# A minibinder against a carboxypeptidase regulatory-like domain

The starting design was a 92-residue, mostly helical minibinder set against a carboxypeptidase regulatory-like domain-containing protein from Planctomycetaceae. Every structure and binding effect described here was computed, not measured.

Target: MKKLNVLVLLMVLSLAGCGDGRPAVVPISGTVTLNGDPVEGVTVMFVVEEVADGYARPSAGKTDAQGKFTISTYGNEDGMPVGKYKVGFIKKELLSKAPENEYSENPEASLKSIKYKWHTPRNVADPNESGITAEVTKNGLEPATFALEGGGDIETDGVMANEP

Starting design: MKKREKKLKEKLSYVDYLLHSDEDDNPLSDLFLLELKKIIDKYKDDPEKLIEALKELYKKYGEDYAYYDDNGKPKINEKPKELFKAIKEIIE

This is the structural model for those sequences.
């Protein structure tokens, strides 16, 4: 009796969010379309709208060939906490050769030749700037489908290659 | 100032190489990479602001890019770990 009561009390204290506990997660999946079609390889990123105490771990998944994503936060495909989220989407494809390293004589020139195709629109990449939100309840994700329009921009300059 | 700026560019070139290497299949890394790229693009010509922004990014994301295996134990992707080490060398 006494040992069981102590264990129950300790579990309750842990559920009260003593900083070491992790929120319970709800299994979450959804879909992404791009210009009306399923799109594979899109990273879907969820950032909590309000961060109460420093840092909240983002939740993310990547779309399969049917445009379906399943969310991981603390473990593989474990879902995400109940709450309100800002959402971002990114799929970039490297079109050029990968950059060279090992302190080449002209590393800046190597980076200037990097080309990416942005399959997804660039304005939906950053969750904090996309204007796209979602809510997770015990009933799941709402909305659970995300229809993206646009994309196809070519990025021709590397991060370092833009230096005049 | 030019000597210090040249050393910074060389270190940023290595960070940029790590950013563009095609090895990490962890979607949680993509948010960090997105924010890092924005900082570099915005502050590449202002070393003091660049270092300050990188310190804030490191403070925000430091060790939390660890990812867990099926047993609930941390499984650290080598790309984020090596990238954080490279950033730490810039800010320290």
């Amino acid at each position: 009796m006494k040992k069981l009561n102590v264990l129950v009390l300790l579990m309750v204290l842990s559920l009260a969010g003593c900083g070491d506990g992790r929120p319970a997660v709800v299994p979450i999946s959804g879909t992404v379309t791009l210009n009306g079609d399923p799109v594979e390889g899109v990273t879907v990123m969820f950032v909590v709208e309000e961060v109460a105490d420093g840092y909240a771990r983002p939740s993310a998944g990547k779309t399969d060939a049917q445009g379906k994503f399943t969310i991981s936060t603390y473990g593989n495909e474990d879902g995400m906490p109940v709450g309100k989220y800002k959402v971002g989407f990114i799929k970039k494809e490297l079109l050029s050769k990968a950059p060279e390293n090992e302190y080449s004589e002209n590393p800046e020139a190597s980076l200037k030749s990097i080309k990416y195709k942005w399959h997804t629109p660039r304005n939906v990449a950053d969750p904090n700037e996309s204007g796209i939100t979602a809510e997770v309840t015990k009933n799941g994700l709402e909305p659970a489908t995300f229809a993206l329009e646009g994309g196809g921009d070519i990025e021709t300059d590397g991060v370092m290659a833009n230096e005049p | 100032m030019k000597k210090r700026e040249k050393k910074l560019k060389e270190k940023l070139s290595y960070v940029d190489y790590l950013l563009h290497s095609d090895e990490d299949d962890n979607p949680l890394s993509d948010l960090f990479l997105l924010e890092l790229k924005k900082i570099i693009d915005k502050y590449k010509d202002d070393p003091e602001k660049l270092i300050e922004a990188l310190k804030e990014l490191y403070k925000k994301y430091g060790e939390d890019y660890a990812y867990y295996d099926d047993n609930g134990k941390p499984k650290i992707n080598e790309k984020p770990k090596e990238l954080f080490k490279a950033i730490k060398e810039i800010i320290e």

On the binder's first helix, Tyr17 and His20 lay against target Pro99, with His20 also reaching target Ile114 and Tyr116. The second helix crossed the target strands bearing Thr43, Met45 and Ala60, and its Lys37 and Lys38 formed salt bridges with acidic target residues. Further along the binder, Asp64, Ala66 and Tyr68 met target Tyr55, Arg57 and Tyr74, respectively.

Each variant was made from, and compared with, the best design so far, called the template.

## The second helix and the target's strands

D30E scored far above the starting design and became the template. Binder Asp30 had touched and hydrogen-bonded to target Thr43. Glutamate gave up that bond but lay across target Thr43, Met45 and Ile90. Its extra methylene probably let it cover this largely nonpolar patch, outweighing some packing lost by its neighbours.

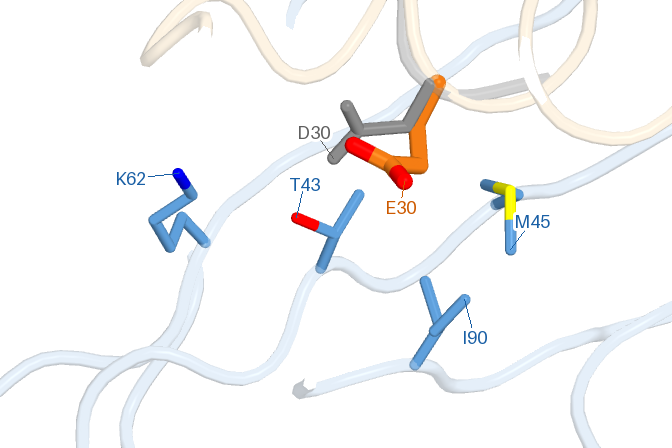
D30E, with the old side chain gray, the new one orange, and target Thr43, Met45, Lys62 and Ile90 blue. The close-ups each come from a single predicted structure, whose polar contacts are dashed; the description keeps to bonds found in a majority of the models.

## The helices and the binder's first strand

The variant Y17F+D24K+L28R+Y67M scored below the template. Binder Phe17 kept the tyrosine's contacts, but Arg28, replacing a leucine that rested on target Ser59, brought positive charge near target Arg57. The binder shifted and its Ala66 lost a backbone hydrogen bond to that arginine. Repulsion is a plausible cause, though no edit was isolated.

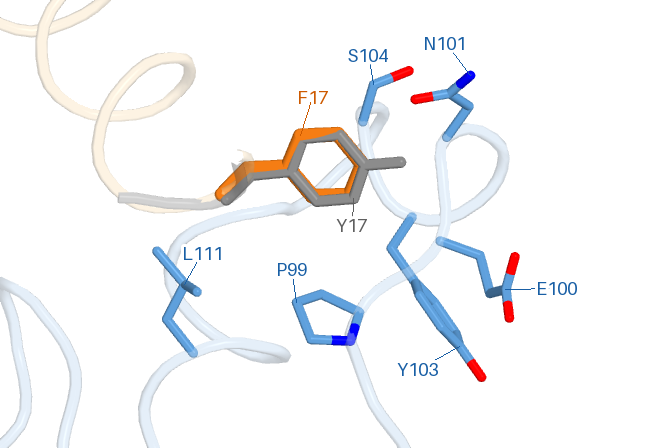
Y17F beside target Pro99, Glu100 and Asn101.

Y14V+E23D+A66D+D70E scored far below the template. Binder Tyr14 had touched target Ser104, while Ala66 and Asp70 had hydrogen-bonded to target Arg57 and Asn76. Their replacements kept none of this, and the binder moved. The combined losses may explain the fall.

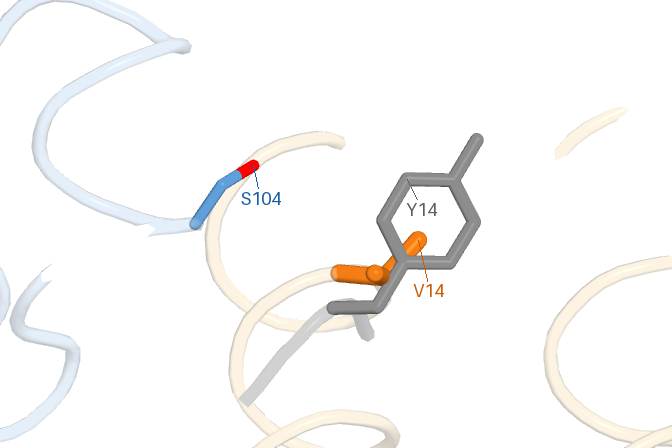
Y14V near target Ser104.

D16L+S21K+K73R+F84M scored above the template, and all four edits were carried forward. Binder Asp16 had no lasting contact in the template, whereas leucine settled against target Leu111. Binder Lys21 grazed target Ala98 and Pro99, and His20 regained its original hydrogen bond to target Tyr116. Positions 73 and 84 stayed off the interface. The nonpolar pairing of leucines is a reasonable explanation, but the gain belongs to the group.

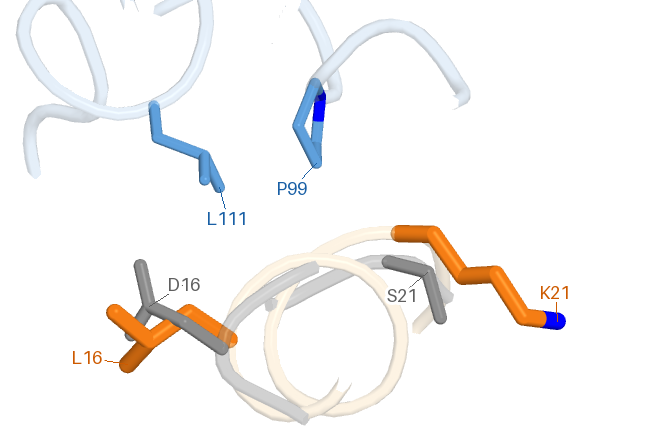
D16L and S21K with target Pro99 and Leu111.

With H20L+K21D+E35Y+Y67F, the design scored far below the new template. Binder Leu20 still lay against target Ile114 and Tyr116 but could not supply histidine's hydrogen bond, and binder Tyr17 and Asp64 lost some packing. New hydrogen bonds from Tyr35 to target Asp126 and Asn128 evidently did not compensate.

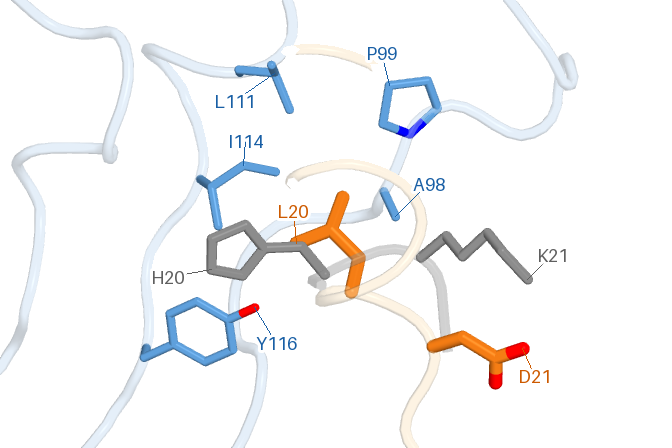
H20L and K21D among target Ala98, Pro99, Ile114 and Tyr116.

Y14V+D24E+L31I+A66L scored below the template. Binder Ile31 added target Met45 and Val47 to the leucine's partners, Val14 found target Tyr103, and Leu66 retained the backbone bond to target Arg57. These contacts, mostly gains, do not explain the decline.

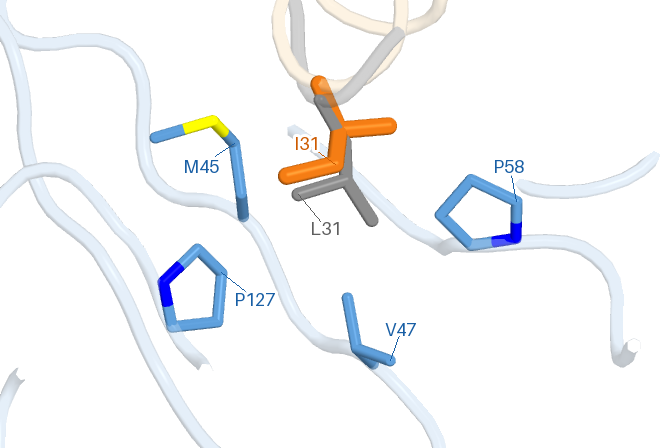
L31I facing target Met45, Val47, Pro58 and Pro127.

The combination Y17F+L28G+L31I+K37I scored far below the template. The binder could not be placed reliably, so its new contacts are unknown. Glycine may have loosened the second helix, and isoleucine could not keep Lys37's salt bridge to target Glu155.

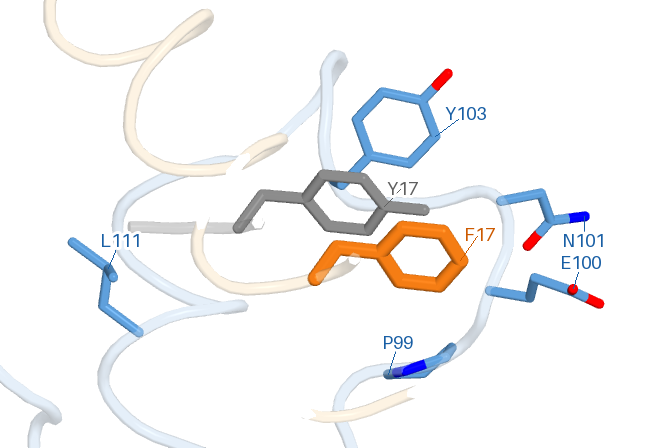
Y17F with target Pro99, Glu100, Asn101 and Tyr103.

D25E+P27Y+D64L+A66Y also scored far below the template. Compact binder Pro27 had sat on target Ala60 and Gly61, whereas tyrosine spread toward target Met45 and Pro58. The binder shifted, and its Glu30 left target Thr43 and Met45. Leu64 also lacked the aspartate's salt bridge to target Arg57, so either bulk or lost charge could have contributed.

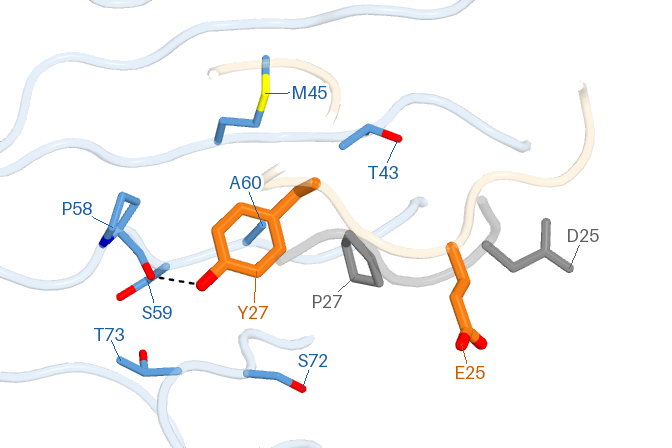
P27Y and D25E near target Met45, Pro58, Ser59 and Ala60.

## Polar contacts at the target's Arg57 and Tyr116

On its own, D64P scored far below the template. In the loop before the binder's first strand, Asp64 had leaned on and hydrogen-bonded to target Tyr55 while forming a salt bridge with target Arg57. Proline made only a backbone hydrogen bond to the arginine, suggesting that the carboxylate anchored this loop.

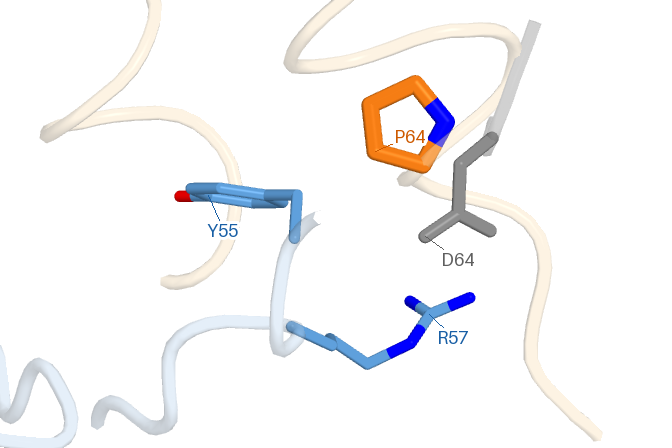
D64P beside target Tyr55 and Arg57.

The H20F variant scored far below the template. Phenylalanine kept histidine's packing partners and added target Ala98, but the hydrogen bond to target Tyr116 vanished and the binder moved. Together with the earlier leucine, this suggests that nonpolar contact cannot stand in for a ring able to hydrogen-bond.

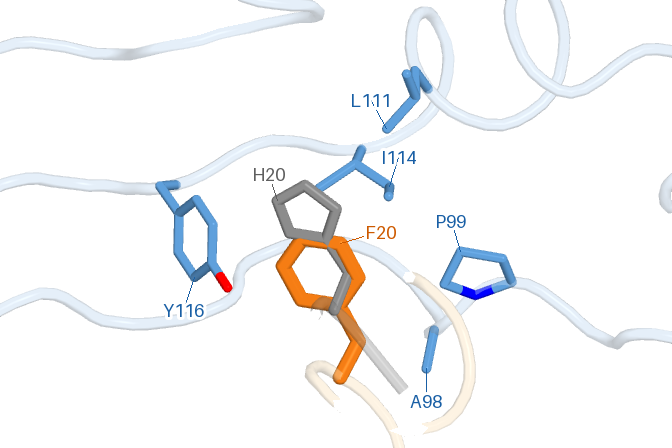
H20F among target Ala98, Pro99, Ile114 and Tyr116.

D64W likewise scored far below the template. Like proline, tryptophan traded the aspartate's interactions for a backbone bond to target Arg57. The binder also shifted, drawing its Glu30 off target Met45. That such different residues fared alike points to the missing carboxylate more than to size.

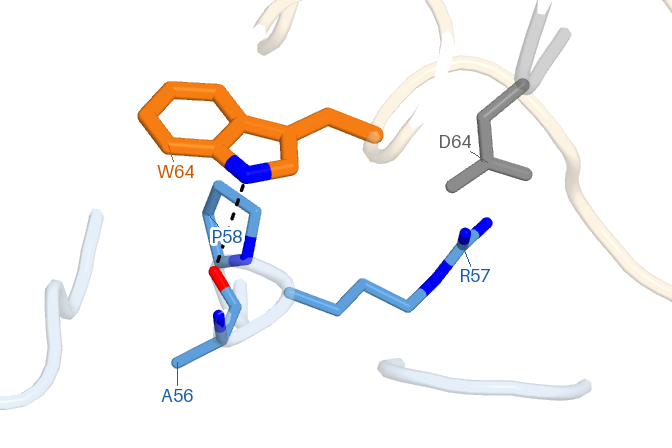
D64W with target Ala56, Arg57 and Pro58, the old binder laid onto the new pose.

A66E scored about level with the template and was not kept. Glutamate preserved alanine's hydrogen bond to target Arg57. Because that bond used the backbone, the side chain may have mattered little here, and the added charge formed no salt bridge.

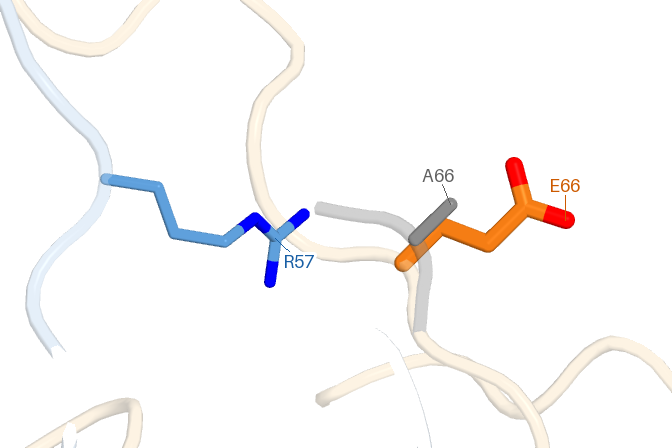
A66E next to target Arg57.

## The faces of the first and second helices

E30K scored far below the template. Lysine still touched target Thr43 and Ile90 but missed Met45, and as the binder moved, its Tyr17 and His20 lost contacts along the target's Pro99 loop. Length alone therefore seems insufficient at position 30, where glutamate's shape or charge probably matters too.

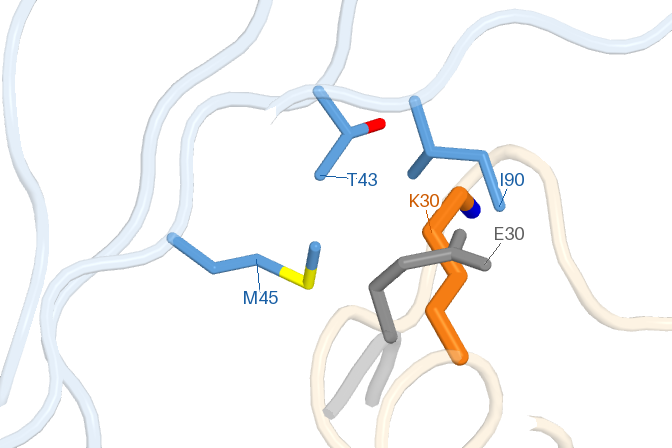
E30K over target Thr43, Met45 and Ile90.

With S13V, the design scored below the template. Binder Ser13 had only brushed target Glu108 and Leu111, while valine engaged target Pro107 and Met160. Binder Lys9 gained salt bridges, but Tyr61 left target Tyr55 and Tyr68 lost its backbone pairing with target Tyr74. Gains on the first helix may have come at the expense of these distant contacts.

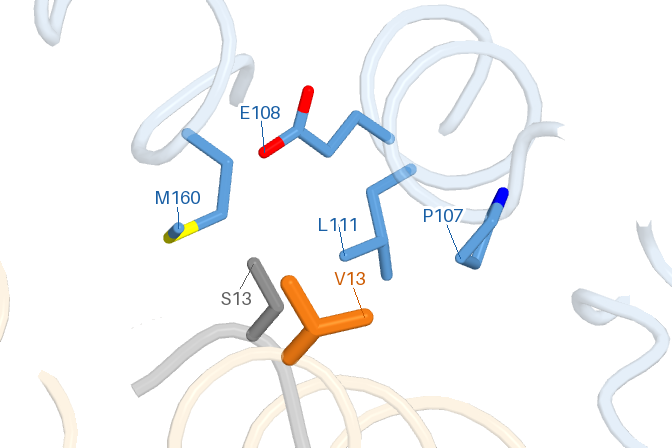
S13V near target Pro107, Glu108, Leu111 and Met160.

S13Y+P27L+E30S+D70N scored far below the template. Binder Tyr13 reached target Ser104 and Leu111, but short Ser30 scarcely met the patch that glutamate had covered. The binder shifted, and its Ala66 and Tyr68 lost backbone bonds to target Arg57 and Tyr74. Any of these losses could have contributed.

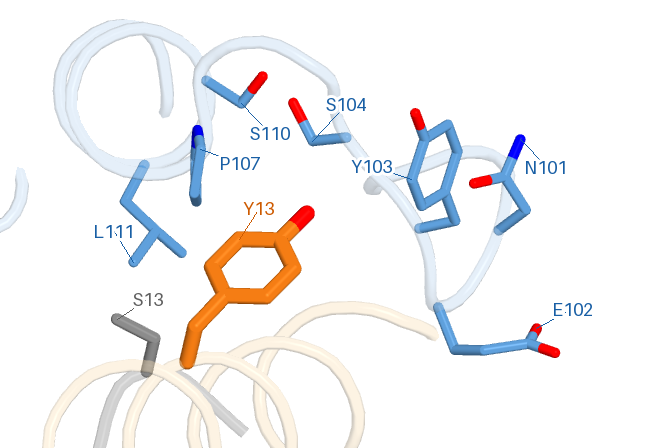
S13Y with target Ser104, Pro107 and Leu111.

The single edit L31F scored far below the template. Binder Leu31 had rested against target Pro58 and Pro127. Phenylalanine added target Met45 and Val47, but the binder moved and its Glu35 approached the like charge of target Asp126. The ring was perhaps too bulky to fit without displacing the helix.

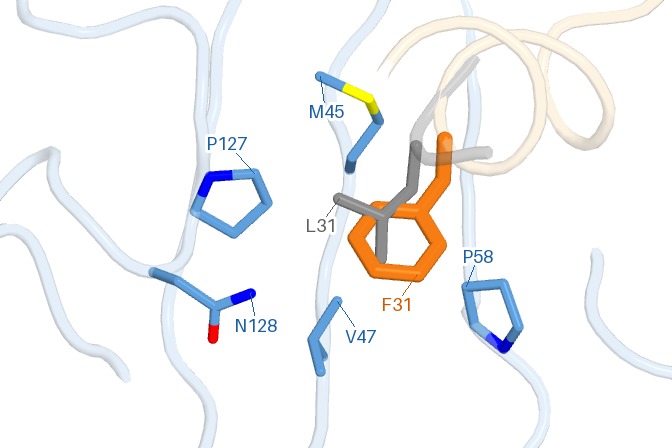
L31F among target Met45, Val47, Pro58 and Pro127.

## The loop leading into the binder's first strand

L16I+P27L+L28I+D64Y scored far below the template. Binder Tyr64 lay against target Tyr55 and Arg57 without aspartate's polar bonds, and Ile28 lost the leucine's contact with target Ser59 and Thr73. Although Ile16 gained packing, the binder shifted and its strand lost backbone bonds. This agrees with the other replacements of Asp64, without isolating that edit.

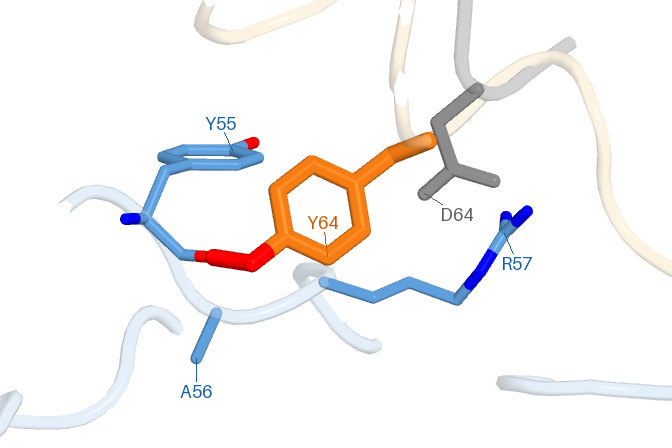
D64Y beside target Tyr55, Ala56 and Arg57.

The variant D25E+E63F+A66G+D70E scored far below the template. Binder Glu25 turned a faint contact with target Lys62 into a salt bridge, and Phe63 stayed off the interface. However, the binder moved, and its strand lost backbone bonds to target Arg57 and Tyr74. Flexible Gly66 may have helped unsettle the strand.

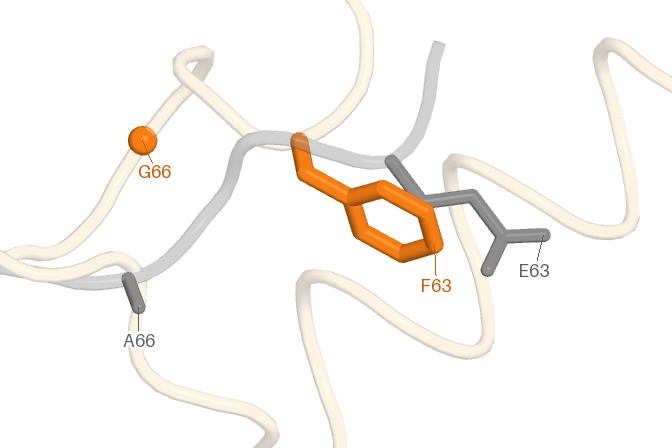
A66G and E63F, with the old binder laid onto the new pose and no target residue close enough to draw.

## The whole interface

The best design was D30E+D16L+S21K+K73R+F84M, which scored far above the start and had a confidently predicted interface.

Final design: MKKREKKLKEKLSYVLYLLHKDEDDNPLSELFLLELKKIIDKYKDDPEKLIEALKELYKKYGEDYAYYDDNGRPKINEKPKELMKAIKEIIE

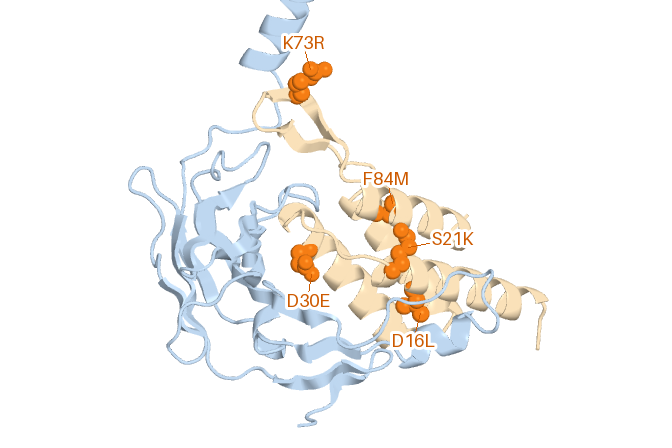
The final complex, with the target pale blue, the binder pale orange and the side chains that differ from the start as orange spheres.

The predictions most clearly favor three binder residues: glutamate at 30 to span target Thr43, Met45 and Ile90; histidine at 20 to touch and hydrogen-bond to target Tyr116; and aspartate at 64 to engage target Tyr55 and Arg57. They also favor leucine over an aromatic ring at 31, and serine over valine at 13. Support for binder Leu16, Pro27, Leu28 and Lys37 is less direct, coming only from grouped edits.

In the binder's strand, the predictions favor intact backbone bonds from positions 66 and 68, with alanine or glutamate acceptable at 66. They disfavor nonpolar replacements for the polar anchors, lysine at 30, and added bulk that wins local contacts while moving the binder off its established ones.